# Side-chain replacements in a nanobody against a nucleotidyltransferase domain

The target is a polymerase beta nucleotidyltransferase domain-containing protein from the unclassified Parcubacteria group.

Target sequence: MIKDEYIQQIKKVVEQVLGKKKVKVFLFGSATRQERFHDCGLGLVGKVSKPDVRRLQSIFEESVLPYKVDVVDFNQVSAVFKQNVFKQPIIWIKR

Starting nanobody, numbered sequentially along the chain: QVQLVQSGGGLVQAGGSLRLSCAASVRDIHFLGMGWYRQAPGKQRELVADIALSGDTNYADSGKGRFTISRDNAKNTVYLQMNRLKPEDTAVYYCHATRLGRGLEEAWGQGTQVTVSS

The predicted pose of the binder on its target:
Amino acid sequence: MIKDEYIQQIKKVVEQVLGKKKVKVFLFGSATRQERFHDCGLGLVGKVSKPDVRRLQSIFEESVLPYKVDVVDFNQVSAVFKQNVFKQPIIWIKR
Amino acid sequence: QVQLVQSGGGLVQAGGSLRLSCAASVRDIHFLGMGWYRQAPGKQRELVADIALSGDTNYADSGKGRFTISRDNAKNTVYLQMNRLKPEDTAVYYCHATRLGRGLEEAWGQGTQVTVSS
């Protein structure tokens, strides 16, 4: 399960990029469930813009976090994918 | 080690204007928040203004309505336009930025003197 210090770092990045925009953000995938994981999903819902997705992805790719952060626009995924993600634990970053 | 290099400042008469600039020493670094602090003789360093990557701004009351912060994200540069300057604005102004490296990291500029004469 992802450590709180990394959650706080992710929260800071999200706040700086998205600010007051009406976008909700959550962590999903094995990072929320498993002791060992390599990837962390960062899901965005609401008024998501492509430039913001690219900015978030670029910042996380440039960082030295111990795992890969994949930024996902949930407006662009299938209904089945959403259902599968929301059947599992998520960690809210920005409501 | 990323350094912030400041320019601008100097002596100006009350009612005048100055524009402060601050840029990173390298261009391929992404900063999160950027901003300006100031410290007058005998006083604590205080926030003047900051600006997020989103463009959201925050101003201290002392400069609200007179100061404007902006940033150029492509150049890693932050600006402070100071209008209607007062002698009370006399201070050393410091630029500040944060980034995500191994964790959240801070960088400070060298400081620039602003002196407003009556």

All structures and outcomes described here are computed predictions, plausible but untested by experiment.

## CDR1 and CDR3 against the target's helices

Round 1 makes the replacement L32S in the nanobody's CDR1, where Leu32 rests against the target's Val13, Gln16 and Ile59. The variant is predicted to bind much more weakly than the starting design, and it has no reliable placement on the target. Serine is small and polar, so it probably cannot cover the nonpolar surface that leucine does.

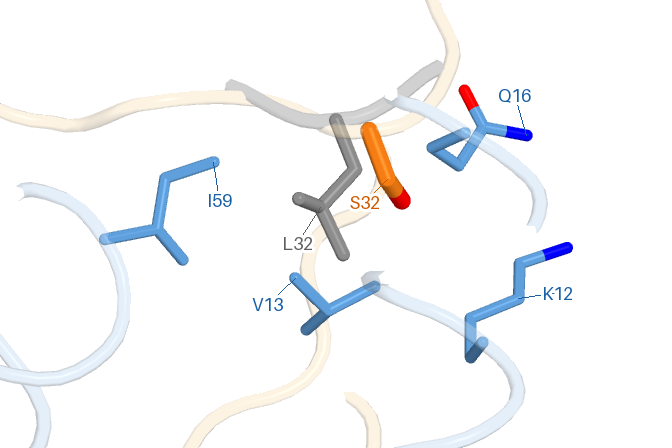
L32S is overlaid on the earlier pose, with the old side chain in gray, the new one in orange and the target's Val13, Gln16 and Ile59 in blue. The close-ups each come from a single predicted structure, whose polar contacts are dashed; the text follows the consensus of the predictions, so the two can differ.

Round 2 returns to the starting design and pairs L32Q with L104D. Leu104, in CDR3, lies against the target's Gln9 and Lys12. This variant underperforms badly in silico, and its binding mode is uncertain. Both replacements put polar groups where leucine supplied hydrocarbon, and either could be responsible.

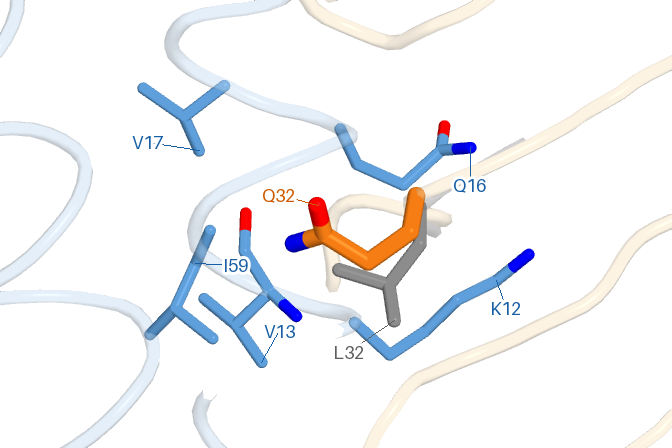
L32Q is overlaid on the earlier pose near the target's Val13, Gln16 and Ile59.

Round 3 combines L100F and G101N in CDR3. Leu100 nestles among the target's Gln9, Val13, Phe60, Ser63 and Leu65, while Gly101 forms a main-chain hydrogen bond with the target's Val64. Predicted binding is worse, and no dependable pose emerges. A rigid aromatic ring may fit this pocket poorly, though the asparagine could also contribute.

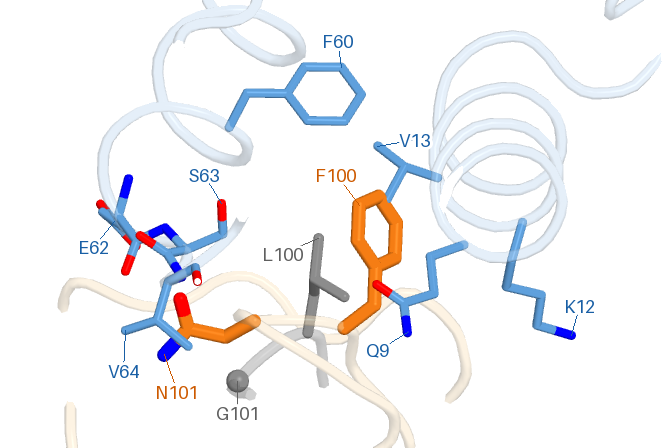
L100F and G101N are overlaid on the earlier pose near the target's Val13, Phe60, Ser63 and Val64.

Round 4 tests L104N alone, at the leucine that touches the target's Gln9 and Lys12. The design is predicted to bind far more weakly, with no well-defined complex. Although both target residues have polar tips, their stems are hydrocarbon, and leucine probably suits those stems better than a short amide does.

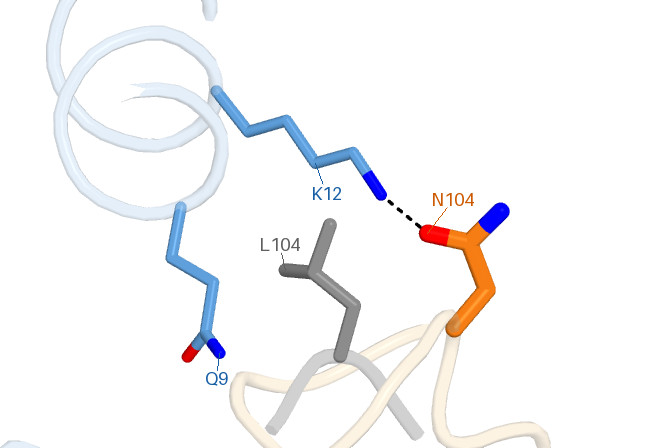
L104N is shown with the target's Gln9 and Lys12.

Round 5 joins L100F to L104M, changing both the leucine in the pocket and the one beside the target's Lys12. It underperforms the starting design in silico and cannot be placed with confidence. Both new side chains are nonpolar, which suggests that shape matters as well as hydrophobicity, although their effects cannot be separated.

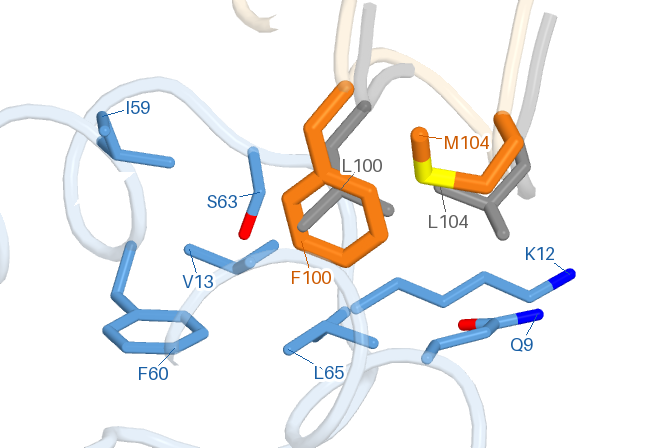
L100F and L104M are shown with the target's Gln9, Lys12, Val13, Phe60 and Leu65.

Round 6 introduces L32Y and G33R. Next to Leu32 and its contacts with the target's Val13, Gln16 and Ile59, Gly33 hydrogen-bonds through its backbone to that same Gln16. Much weaker binding is predicted, and the pose is unresolved. Such large side chains may crowd the target's helix.

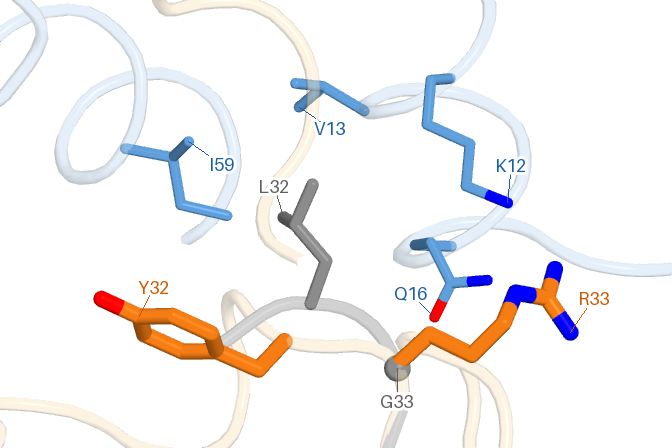
L32Y and G33R are overlaid on the earlier pose near the target's Lys12, Val13, Gln16 and Ile59.

Round 7 tries L32P by itself, again at the leucine spanning the target's Val13 and Ile59. The variant is predicted to bind far worse and settles into no convincing orientation. Proline has less reach than leucine and constrains the backbone, so it may both uncover the patch and distort CDR1. The starting design remains the best design so far.

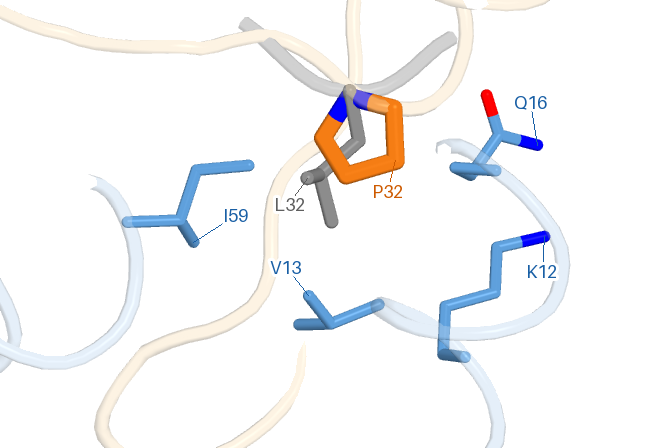
L32P is overlaid on the earlier pose near the target's Val13, Gln16 and Ile59.

## Main-chain contacts at the target's Val64 and Gln16

Round 8 makes G101R, at the glycine whose backbone pairs with the target's Val64. This design is predicted to bind more tightly and becomes the best design so far. Arg101 keeps the main-chain bond, and the nanobody's His30 gains a backbone hydrogen bond to the target's Glu62. The arginine side chain has no evident partner, so the contacts do not fully explain its benefit.

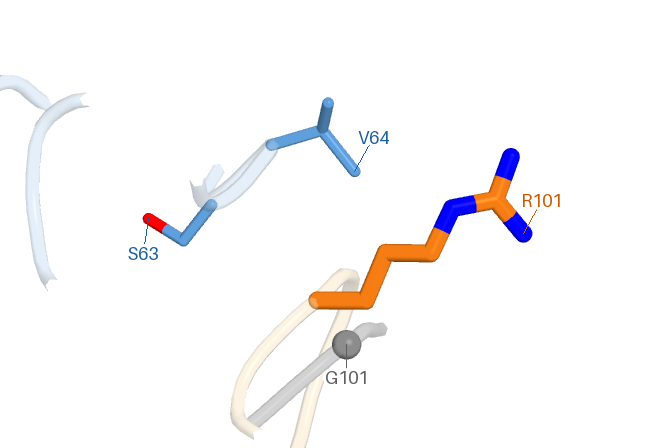
G101R is shown with the target's Ser63 and Val64.

Round 9 adds G33T in CDR1 and S54H in CDR2 to the Arg101 design. Both original residues hydrogen-bond to the target's Gln16 through their backbones. The pair outperforms the best design so far in silico and is carried forward. Those bonds persist, while Thr33 adds a side-chain hydrogen bond to the target's Gln16 and His54 leans on its Gln16 and Gly19. These additions plausibly outweigh the contacts lost between the nanobody's Leu32 and the target's Ile59, and between the nanobody's Ala52 and the target's Gln16. Neither replacement can be credited alone.

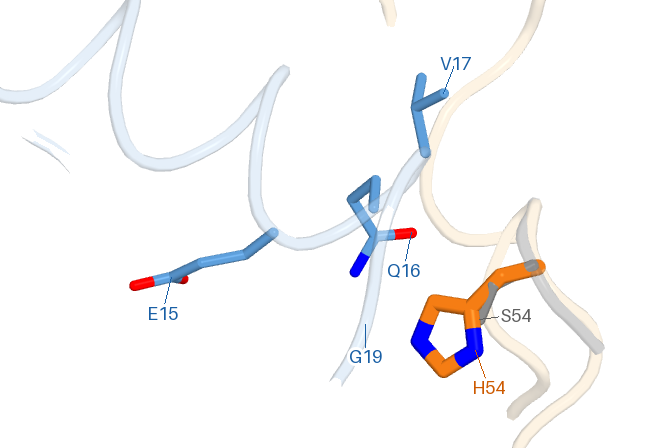
S54H is shown with the target's Glu15, Gln16, Val17 and Gly19.

Round 10 combines L53D and L104S. Leu53, in CDR2, now touches the target's Gln16 and Arg55 and bonds to Gln16 through its backbone, while Leu104 still meets the target's Gln9 and Lys12. The variant is predicted to bind much worse and lacks a trustworthy pose. Aspartate could in principle pair with the target's Arg55, but any such benefit seems too small to offset the loss of both leucines.

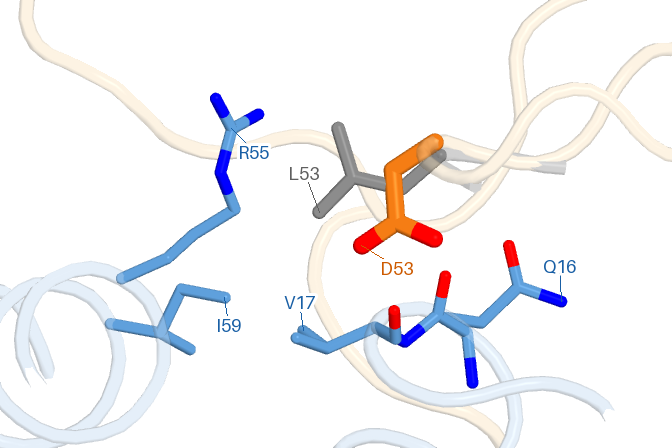
L53D is overlaid on the earlier pose near the target's Gln16, Val17 and Arg55.

## The Glu62 patch and the CDR2 and CDR3 loops

Round 11 makes D28G and I29Y, at CDR1 residues that only graze the target's Glu62. Tighter binding is predicted, and both replacements join the best design so far. Gly28 remains peripheral, but Tyr29 now rests against that glutamate. Elsewhere, the nanobody's Thr33 and His54 gain hydrogen bonds to the target's Lys12 and Glu15, respectively. The ring's broader surface may help, as may removing a negative charge near the target's Glu62.

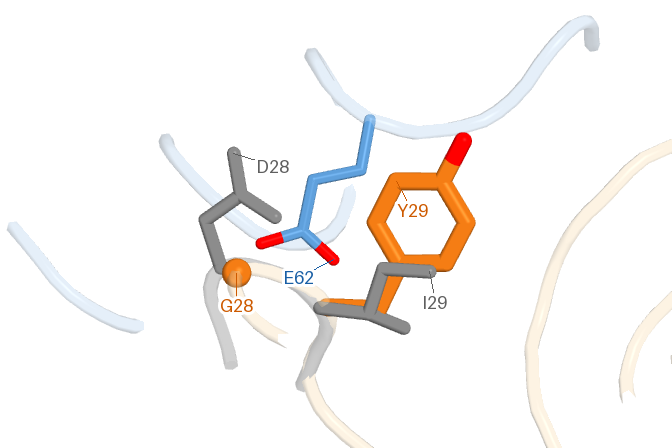
I29Y and D28G are shown with the target's Glu62.

Round 12 restores starting residues with H54S and R101G. At this stage His54 hydrogen-bonds to the target's Glu15 and Gln16 and touches its Gln16 and Gly19, while Arg101 pairs backbones with the target's Val64 and Leu65. The reversion underperforms by a wide margin in silico. Ser54 keeps only the main-chain bond to the target's Gln16, and Gly101 only that to its Val64. The lost contacts probably account for the drop, in unknown shares.

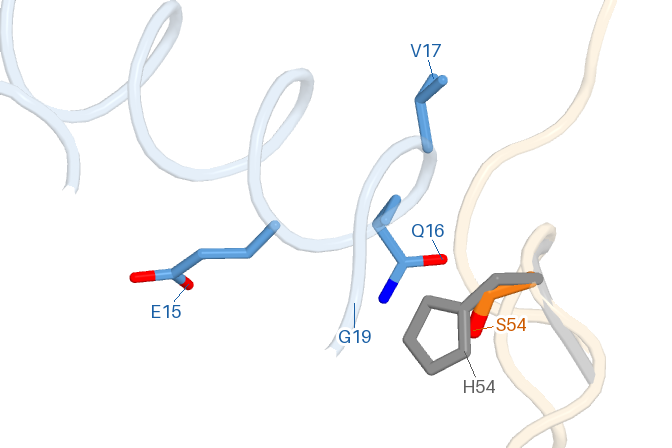
H54S is shown with the target's Glu15, Gln16 and Gly19.

Round 13 pairs L100V with R101W. Leu100's pocket now includes the target's Ile59, and Arg101 lies along its Val64 and Leu65. The variant is predicted to bind far more weakly, with no credible docking arrangement. Valine may be too short to fill the pocket, and tryptophan may be awkward to accommodate beside it.

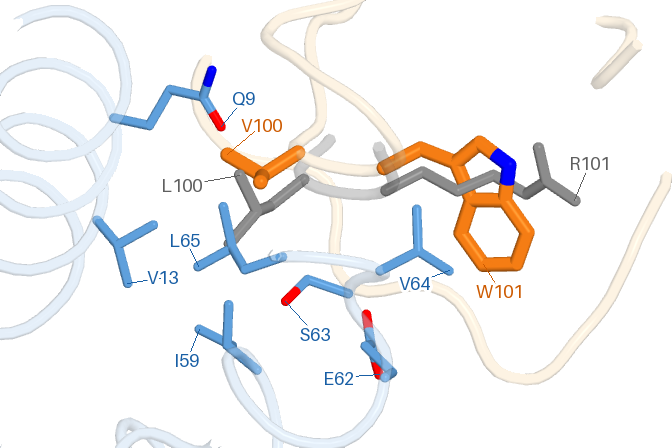
L100V and R101W are shown with the target's Val13, Ile59, Val64 and Leu65.

Round 14 applies H54F and R101Q, at the histidine bonded to the target's Glu15 and the arginine running along its Val64 and Leu65. Predicted binding is much worse, and the complex is poorly defined. Phenylalanine keeps a ring but lacks histidine's hydrogen-bonding nitrogens, and glutamine removes a positive charge. Either loss could matter.

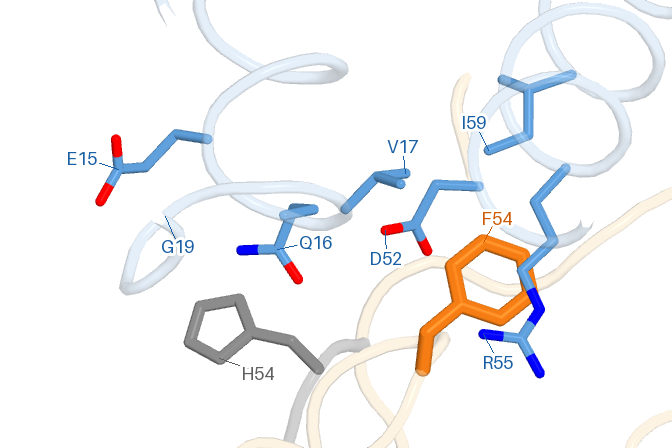
H54F is shown with the target's Glu15, Gln16 and Gly19.

## The rim and the central pocket

Round 15 makes G28H and G103R. Gly28 skims the target's Glu62, and Gly103, in CDR3, skims its Gln9 and Leu65. This design strongly underperforms in silico. His28 stays marginal, and Arg103 only brushes the target's Glu5 and Gln9. Meanwhile the nanobody's Leu100 loses the target's Ile59, and its Arg101 loses the main-chain bond to the target's Leu65. Replacing flexible glycines may shift the loops while offering little in return.

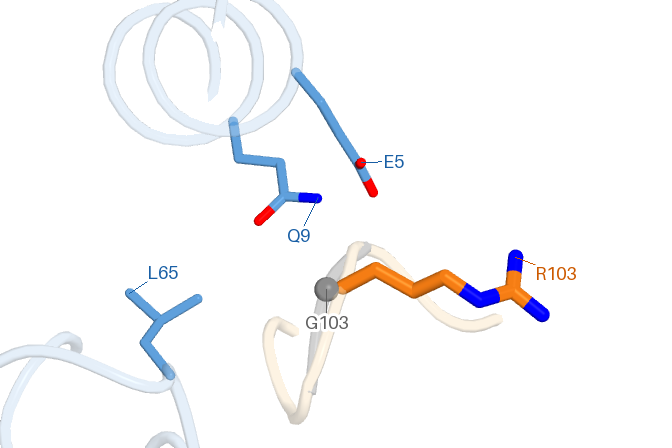
G103R is shown with the target's Glu5, Gln9 and Leu65.

Round 16 tests Y29M with L53I. Tyr29 rests on the target's Glu62, and Leu53 on its Gln16 and Arg55. The variant is predicted to bind more weakly. Ile53 adds contact with the target's Val17 and a main-chain bond to its Gln16, and the nanobody's His30 and Leu32 also gain packing. However, Met29 hardly reaches the target's Glu62, and the nanobody's His54 loses its bond to the target's Glu15 side chain. The lost interactions may be worth more than the new ones.

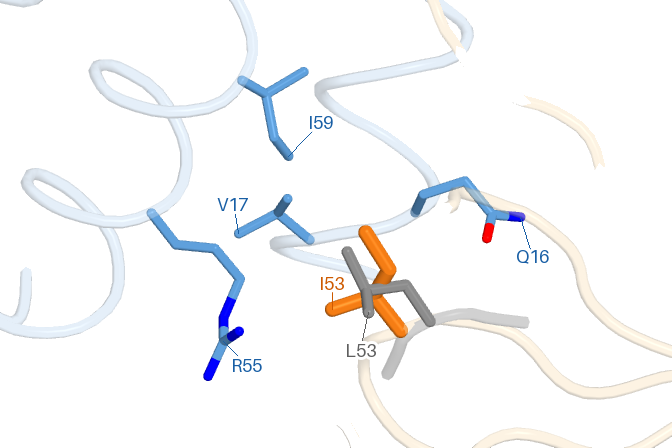
L53I is shown with the target's Gln16, Val17 and Arg55.

Round 17 combines G28D, at the edge of the target's Glu62, with L100G, in the pocket lined by its Val13, Ile59, Phe60 and Leu65. Far weaker binding is predicted, and no reliable pose is found. Emptying the pocket is the likelier cause, since earlier designs dock with Asp28, although the aspartate may contribute.

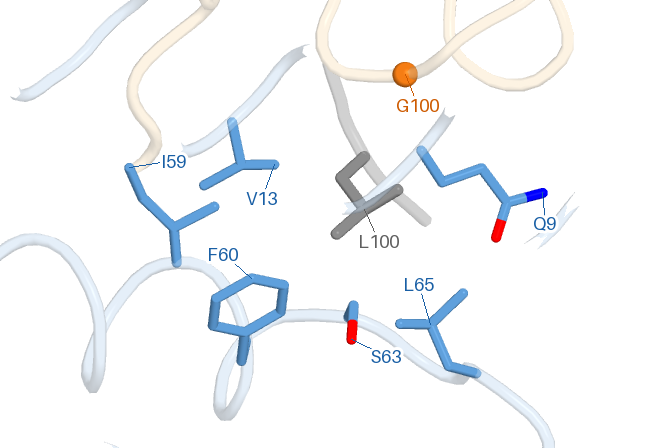
L100G is overlaid on the earlier pose near the target's Val13, Ile59, Phe60 and Leu65.

Round 18 makes H30K alone in CDR1. His30 touches the target's Arg55, Ile59 and Glu62, hydrogen-bonding to Glu62 through both side chain and backbone. The lysine variant is predicted to bind worse. Lys30 forms a salt bridge with the target's Glu62, bonds to its Ser58 and still touches its Ile59. Yet the contact with the target's Arg55 and the backbone bond disappear, and the nanobody's Tyr29 no longer packs against the target's Glu62. An exposed salt bridge apparently does not replace the ring's fit.

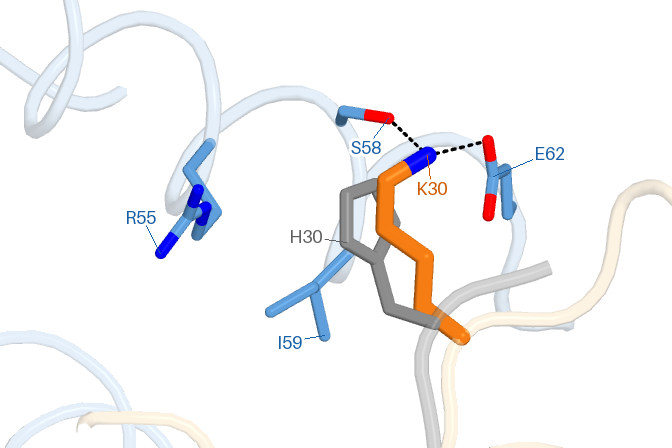
H30K is shown with the target's Arg55, Ser58, Ile59 and Glu62.

## The resulting nanobody

The best design overall comes from round 11 and carries D28G, I29Y, G33T, S54H and G101R. It is predicted to bind much more tightly than the starting design, with a confidently modelled interface.

Final sequence: QVQLVQSGGGLVQAGGSLRLSCAASVRGYHFLTMGWYRQAPGKQRELVADIALHGDTNYADSGKGRFTISRDNAKNTVYLQMNRLKPEDTAVYYCHATRLRRGLEEAWGQGTQVTVSS

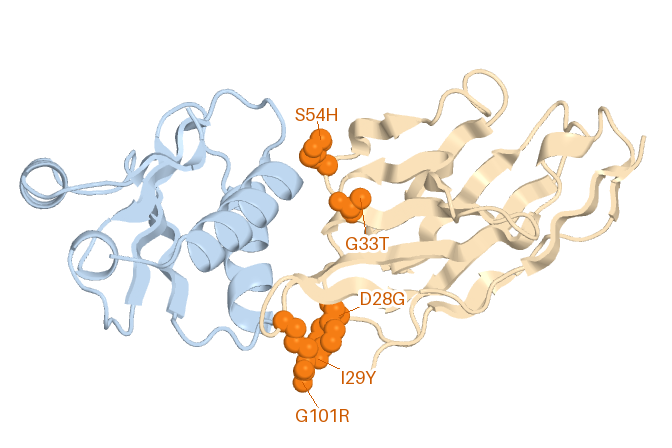
The final complex is shown with the target in pale blue, the nanobody in pale orange and the side chains that differ from the start as orange spheres.

## What this target wants from a binder

The predictions favor leucines at nanobody positions 32, 100 and 104. Leu32 meets the target's Gln16, Leu104 covers its Gln9 and Lys12, and Leu100 fills the pocket around its Val13, Ile59, Phe60 and Leu65. Single replacements support positions 32 and 104, while the evidence for position 100 comes only from paired changes.

Around these, the models favor side chains that combine a close fit with hydrogen bonding. The nanobody's Thr33 and His54, alongside Leu53, engage the target's Lys12, Glu15 and Gln16. Its Tyr29 and His30 present rings to the target's Glu62. Arginine is favored at nanobody position 101, whose backbone pairs with the target's Val64 and Leu65, and the neighboring Arg102 rests on that valine.

The predictions argue against making the leucines polar, smaller or aromatic, and against enlarging the nanobody's Gly28 and Gly103 together. They also disfavor trading a well-fitted ring for a charge pair, even when an oppositely charged target residue is within reach.